Reshaping a minibinder against GrdX

The starting design is a 93-residue helical minibinder: SFIEYGKKLKKIIMGVFYFKTQKPDQSTASSYEMSLEELFSEEELEELEAVFDELMAGVDENTTAAEFQEVLEELIGEFFLLVEEFAAEEAAN

Its target is the GrdX protein from Desulfovibrio, possibly a single domain of it: MAGRAILITNNPSFPSRVPAGVDVLLLDGGARDALTMARDRVHQGWRLANHPLYGNFRPHQQPYRSLLLLPPSPSGTVDSDSLHFLEEALQLYQSPAAKVRQSLPGDLPEAMRRDCALLDCELLKATLESLH

This is the structural model for those sequences.
């Protein structure tokens, strides 16, 4: 019973860039919102296909996060590795220190926002292509 | 094709790298639009360019997308490390 993969992202460049078989859930919020939604999906049995801290960005350095999730296996068990990675990422985004407070796309100059969006797409390109 | 794409991404990565050193609420459009020569010293640019050339040395027409993604992640990581070293060296003097 194969389901479709889903890309949970706040990066608006993705809906036109994903291959067949991948649904896009585009958020109108920050990167933390995308991570939170991915964690909730993992609790429903979905599994990560990419690392949530890809690119080694701190929350203030990159406003976009894109999480590729595979549909649950027939067993429906929660994938502990996926949950561990997402909880680690969320600890970073939930830090009270001001200098690690996440950037929001609307807080950036337009040119920087577009560059961050492009870079985010490039960092997921190989992962998305592997689903063919 | 990845050779040419890597050159296009070089300026973007270095610009995002500069953004790493700024507070988000104090960044301006003018600071992001500055040339790399305005953001970094000649010596710092030479170090950044050397790392870029080293990591891109294996990229050719046969490079796969997965291999290029690995190079891109290393570029981002190494550039961030260099900025931290630049800042630390400045503080040590």
């Amino acid at each position: 019973m194969a389901g479709r993969a889903i890309l949970i992202t706040n990066n608006p460049s993705f809906p036109s860039r994903v291959p067949a078989g991948v649904d896009v859930l585009l958020l109108d919020g920050g990167a933390r919102d995308a991570l939170t939604m991915a964690r909730d999906r993992v609790h429903q049995g979905w599994r990560l296909a990419n690392h949530p801290l890809y690119g080694n960005f701190r929350p203030h350095q990159q406003p976009y996060r894109s999480l590729l999730l595979l549909p649950p296996s027939p067993s429906g068990t929660v994938d502990s590795d996926s949950l561990h990675f997402l909880e680690e990422a969320l600890q970073l985004y939930q830090s009270p220190a001001a200098k690690v407070r996440q950037s929001l796309p609307g807080d950036l100059p337009e040119a920087m926002r577009r560059d961050c969006a492009l870079l985010d797409c490039e960092l997921l390109k190989a992962t998305l292509e592997s689903l063919h | 094709s990845f050779i040419e794409y890597g050159k296009k991404l070089k300026k973007i990565i270095m610009g995002v790298f500069y953004f790493k050193t700024q507070k988000p609420d104090q960044s301006t459009a003018s600071s992001y639009e500055m040339s790399l020569e305005e953001l970094f010293s000649e010596e710092e640019l030479e170090e950044l360019e050397a790392v870029f050339d080293e990591l891109m040395a294996g990229v050719d027409e046969n490079t796969t997308a997965a291999e290029f993604q690995e190079v891109l992640e290393e570029l981002i990581g190494e550039f961030f490390l260099l900025v931290e070293e630049f800042a630390a060296e400045e503080a040590a003097n």

Three binder helices meet the target. From helix 1, Y5 hydrogen-bonds to GrdX E122, while I12, V16, F19 and K20 rest against GrdX D115, F57, M112 and Q61, respectively. From helix 2, Y32 lies across GrdX A111, M112 and D115. Helix 4 brings L72 and I76 to a hydrophobic patch formed by the target's F57, L119 and L123, and pairs E84 with the target's R58.

All structures here are predicted, and all outcomes come from comparing computed interfaces rather than from measurement. Each round mutates the baseline, meaning the best binder design so far, and is judged against it.

Round 1. What does I13F do in helix 1?

Result: Computed binding goes down. I13 only grazes GrdX L119, and with phenylalanine the binder cannot be placed with confidence. The ring may be too bulky for this spot.

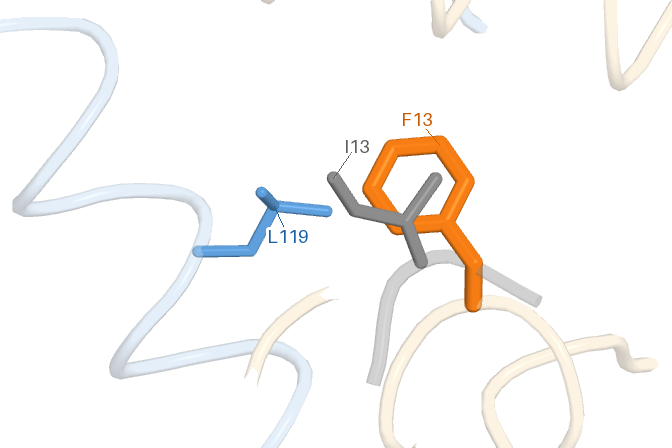
I13F beside GrdX L119, with the old side chain in gray, the new one in orange and the target in blue. Dashes in these pictures mark polar contacts in a single prediction; the text goes by what most predictions agree on, which may be fewer bonds.

Round 2. How does I12Q, one position earlier, fare?

Result: The modelled interaction gets weaker. I12 rests against GrdX D115, whereas the glutamine variant has no reliable placement. The position seems to suit nonpolar packing despite its acidic neighbour.

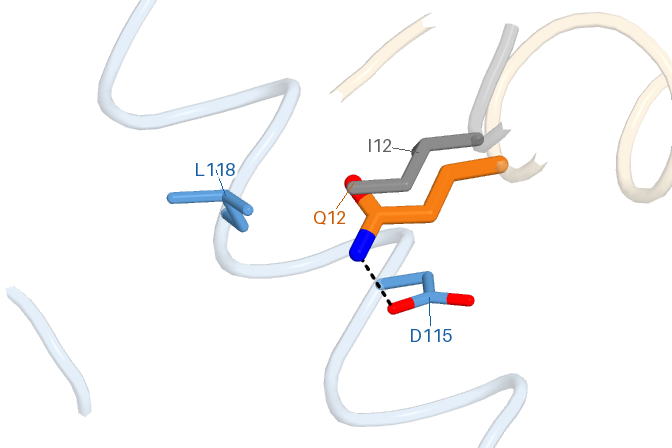
I12Q with GrdX D115 and L118.

Round 3. What comes of I13Y/Q69H, in helices 1 and 4?

Result: This is a predicted loss. Q69 hydrogen-bonds to the target backbone at L123 and A126, and I13 brushes the target's L119. The variant's position is uncertain, and either mutation could be responsible, although a ring at 13 also fares poorly in round 1.

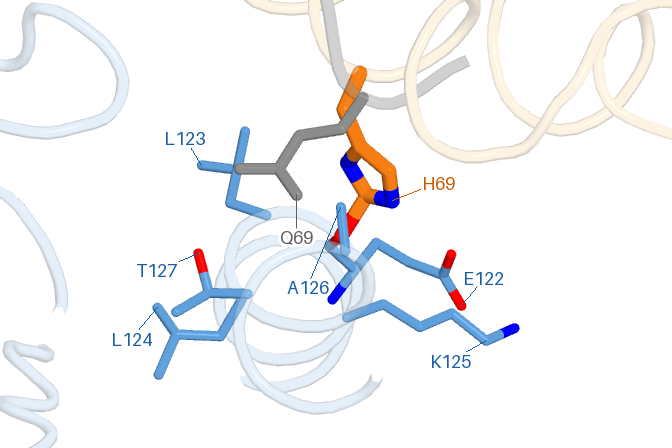
Q69H alongside the GrdX stretch from E122 to T127.

Round 4. What happens with Y32F in helix 2?

Result: Computed binding falls. Y32 covers GrdX A111, M112 and D115 and hydrogen-bonds to D115, while the variant yields no dependable complex. Only the hydroxyl is removed, which suggests that this bond matters.

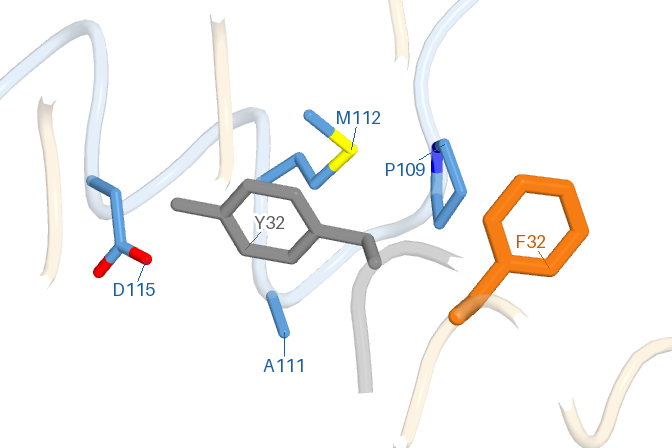
Y32F among GrdX P109, A111, M112 and D115.

Round 5. And Y32W, at the same position?

Result: It is inferior by the score, and its placement is uncertain. Tryptophan can donate a hydrogen bond, but its larger ring probably cannot present one to GrdX D115 as tyrosine does.

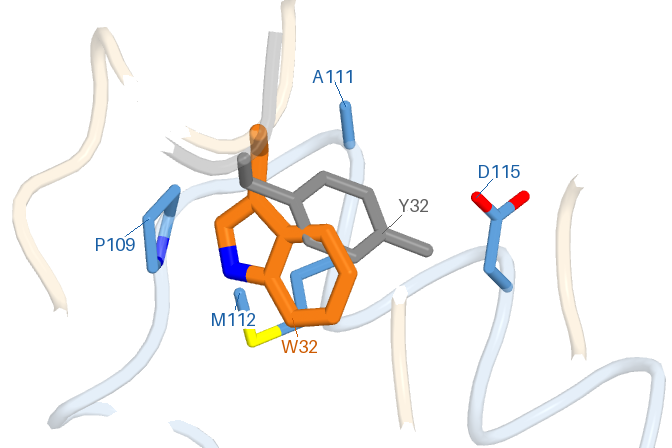
Y32W laid onto the earlier design's pose, with GrdX P109, A111, M112 and D115.

Round 6. What is the effect of F19K in helix 1?

Result: Computed binding is essentially unchanged, and the baseline stays. F19 leans on GrdX M112, while lysine finds no lasting partner. Binder I12 gains the target's L119 and binder K20 loses its Q61. The ring at 19 appears dispensable.

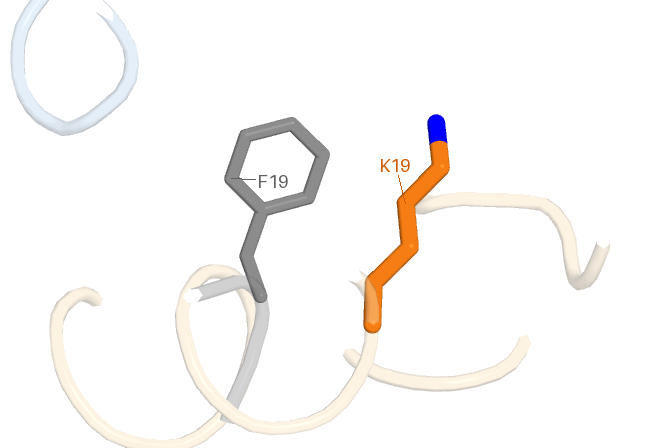
F19K, with the old binder laid onto the new pose.

Round 7. How does K20T, next along helix 1, compare?

Result: The modelled interaction gets much stronger, and K20T enters the baseline. Threonine touches GrdX Q61, as lysine does. Binder F17 now reaches Q61 too, and the target's L119 gains binder I12 while losing L72. A short, uncharged side chain may let helix 1 settle more snugly.

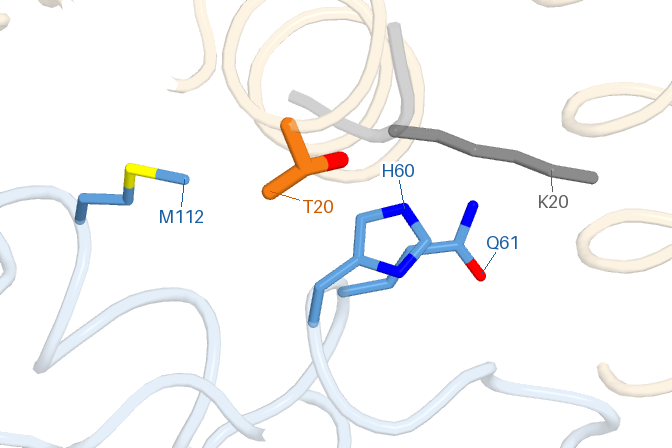
K20T with GrdX H60, Q61 and M112.

Round 8. What does K8V/A65F do, in helices 1 and 4?

Result: Computed binding drops sharply. K8 skims GrdX L118, and valine makes no consistent contact. A65 lightly touches the target's A126 and E129, while phenylalanine presses on both and on K125. These contacts do not explain the loss, and neither mutation is tested alone.

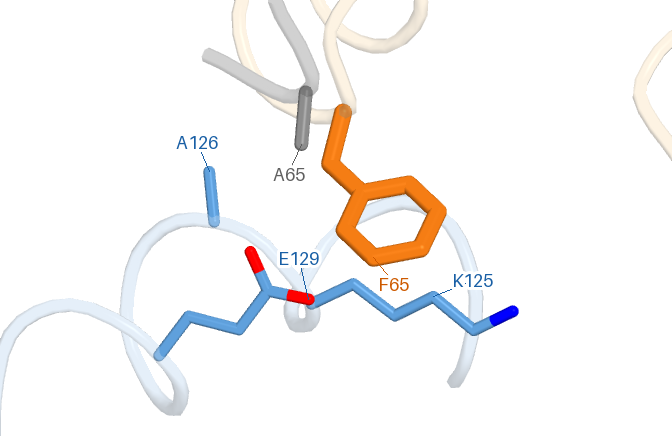
A65F with GrdX K125, A126 and E129.

Round 9. What about I13M in helix 1?

Result: The variant is inferior by the score. I13 by now sits against GrdX L119, and methionine does too, but binder F17 loses its packing on the target's Q61, as does binder Q69 on L123. Given the earlier rings, compact isoleucine seems the better fit.

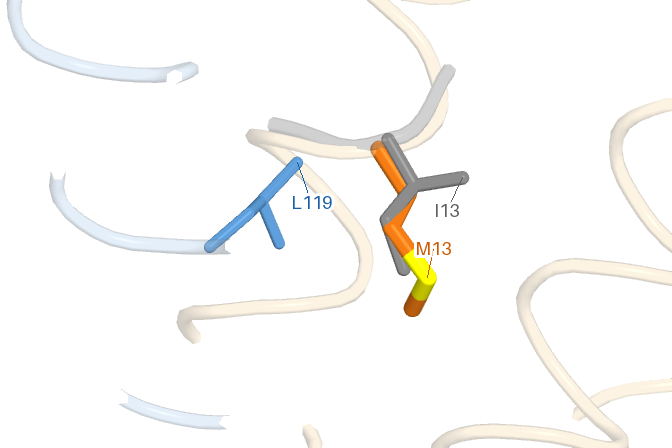
I13M next to GrdX L119.

Round 10. How does Y32F/F80E, in helices 2 and 4, fare?

Result: The predicted loss is large, and no trustworthy complex emerges. The pair removes the hydroxyl that bonds to GrdX D115 and the ring that lies against its R58 and Q61. Y32F is unfavorable alone in round 4, so the share of F80E is unknown.

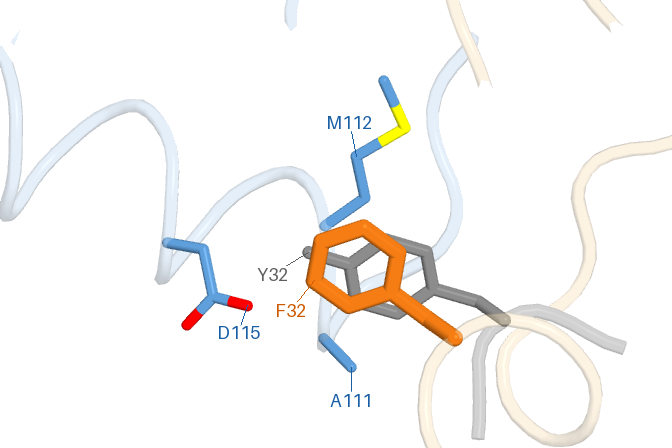
Y32F with GrdX A111, M112 and D115.

Round 11. What follows from Y32M in helix 2?

Result: The modelled interaction gets far weaker. Methionine gives up tyrosine's hydrogen bond and its packing on GrdX A111, M112 and D115, and merely brushes P109. All the replacements tried here point to a need for ring and hydroxyl together.

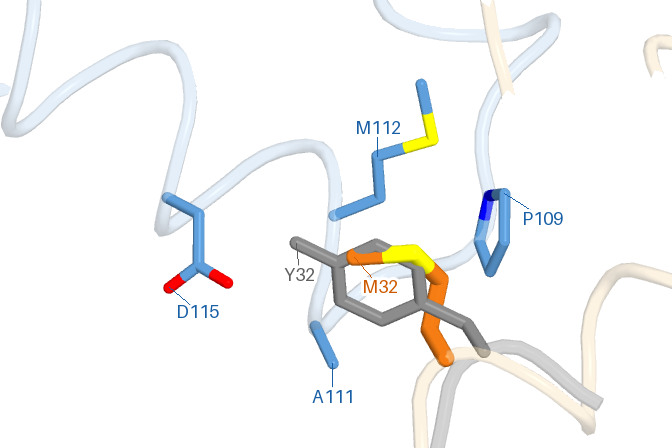
Y32M among GrdX P109, A111, M112 and D115.

Round 12. What happens with F80V in helix 4?

Result: Computed binding goes up sharply, and F80V is carried forward. Phenylalanine contacts GrdX R58 and Q61, and valine here keeps only Q61. Elsewhere, binder T21 gains a hydrogen bond to Q61, binder Q69 meets the target's L124, and binder S27 replaces A29 against its P109. Shedding bulk plausibly lets the surrounding surfaces fit together better.

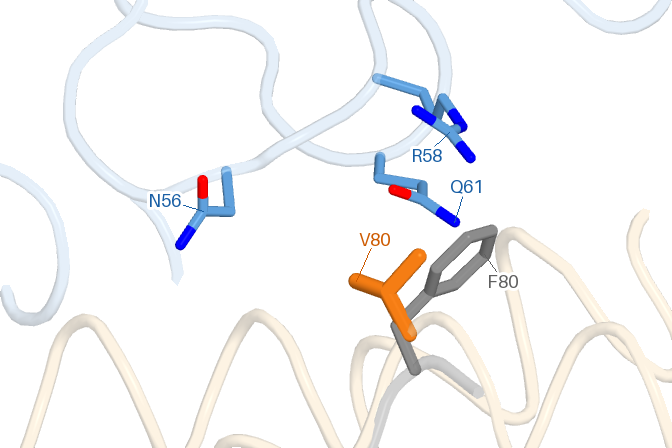
F80V with GrdX N56, R58 and Q61.

Round 13. What comes of G15R/Q69I, in helices 1 and 4?

Result: The pair is superior by the score, and both mutations join the baseline. Position 15 has no stable target contact before or after. Q69 hydrogen-bonds to GrdX T127 and the nearby backbone, whereas isoleucine simply packs against L123, K125 and A126. Binder T20 picks up the target's H60, and binder L72 leaves its E122. Nonpolar packing at 69 may help, as may replacing a flexible glycine within a helix, but the effects cannot be separated.

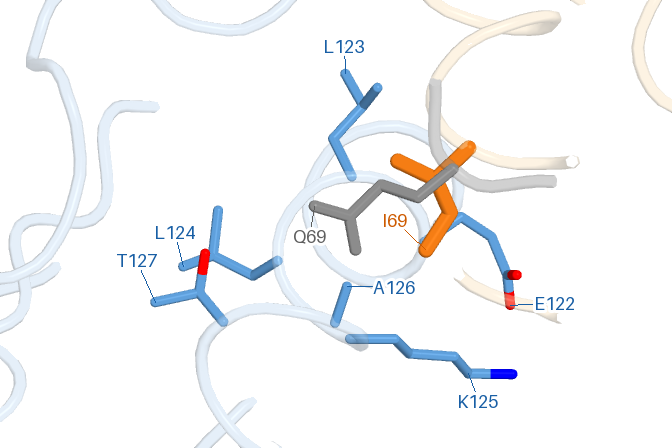
Q69I alongside GrdX residues E122 to T127.

Round 14. How does L72F/I76Y, both in helix 4, compare?

Result: Computed binding goes down. Both rings keep the old contacts and add more: F72 reaches GrdX L119 and E122, and Y76 hydrogen-bonds to the backbone of its G55. In binder helix 1, however, T20 loses the target's H60, T21 loses its bond to Q61, and V16 replaces I13 against L119. Extra bulk on helix 4 may unsettle helix 1.

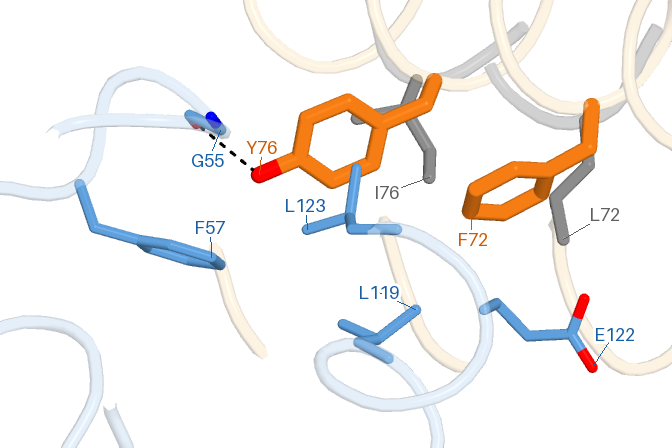
L72F/I76Y with GrdX G55, F57, L119, E122 and L123, the old binder laid onto the new pose.

Round 15. What does Y5I/V80M do, in helices 1 and 4?

Result: The modelled interaction weakens. Isoleucine touches GrdX E122 but lacks tyrosine's hydrogen bond to it. V80 contacts the target's R58 and Q61 in this baseline, and methionine only Q61. Binder K8 and L9 gain contacts, while I12 and I69 shed some and T21 loses its bond to Q61. The longer side chain at 80 is a plausible cause, though it is not isolated.

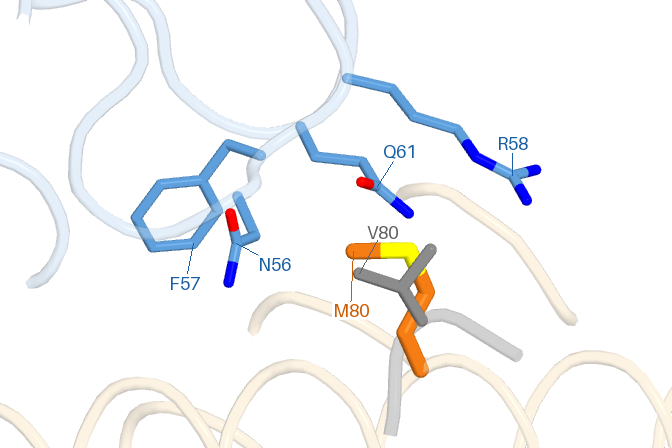
V80M with GrdX N56, F57, R58 and Q61.

Round 16. What is the effect of Y5E in helix 1?

Result: Computed binding holds about level, so Y5 stays. Glutamate replaces the hydrogen bond to GrdX E122 with a like charge nearby. Binder L9 gains contact with E122, while binder I69 and E73 lose some packing. The contacts do not account for this tolerance, but the tyrosine bond appears inessential.

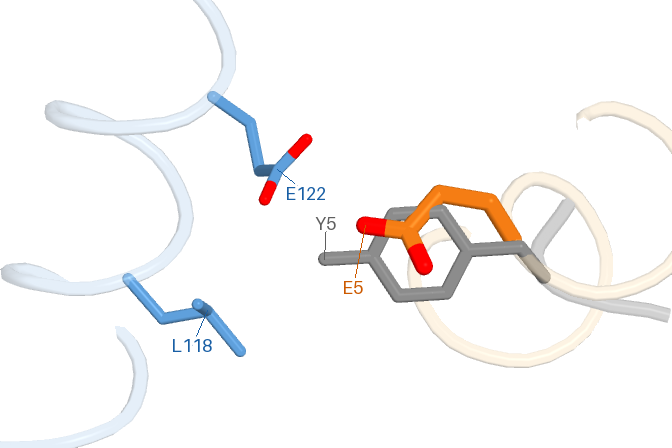
Y5E with GrdX L118 and E122.

Round 17. How does E84W fare in helix 4?

Result: It brings a large predicted loss. Tryptophan lies against GrdX R58 but cannot form glutamate's salt bridge. Binder V80 also loses R58, binder T20 loses the target's H60, and binder E73 loses a backbone hydrogen bond to its N56. The charge pair probably anchors this side of the interface.

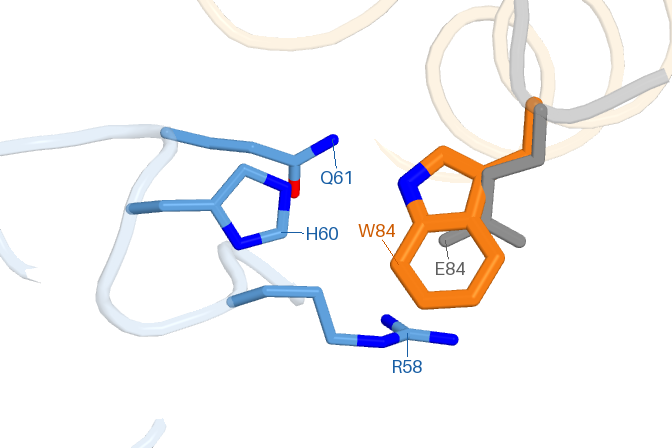
E84W with GrdX R58, H60 and Q61.

The best design overall carries G15R/K20T/Q69I/F80V and is far superior to the start by the score, with a confidently predicted interface: SFIEYGKKLKKIIMRVFYFTTQKPDQSTASSYEMSLEELFSEEELEELEAVFDELMAGVDENTTAAEFIEVLEELIGEFVLLVEEFAAEEAAN

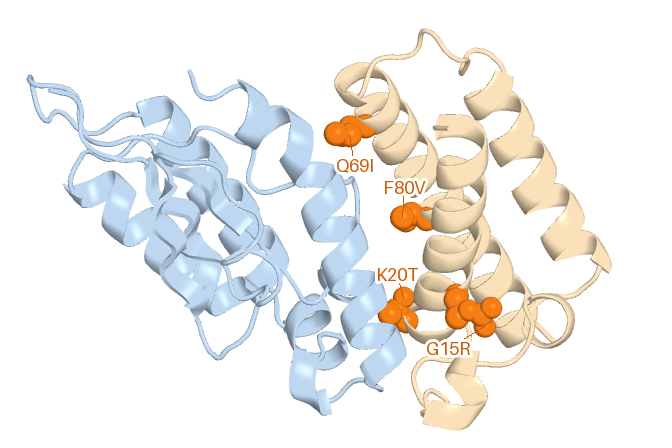
The final complex, with GrdX in pale blue, the binder in pale orange and the side chains that differ from the start as orange spheres.

What, then, does GrdX want from a binder? The predictions favor two polar anchors: tyrosine at 32, hydrogen-bonded to the target's D115, and glutamate at 84, paired with its R58. They favor aliphatic side chains on the hydrophobic patch, with binder I12 and I13 on GrdX L119, and binder I69, L72 and I76 around L123. Near the target's Q61 they prefer small, branched residues, threonine at 20 and valine at 80, with binder F17 and T21 also making contact there.

Binder positions 5 and 19 look more forgiving. The predictions argue against replacing either anchor, putting glutamine at 12, using a longer or aromatic residue at 13, or placing rings at 72 and 76 together. On this surface, a larger side chain can touch more of the target and still accompany weaker predicted binding.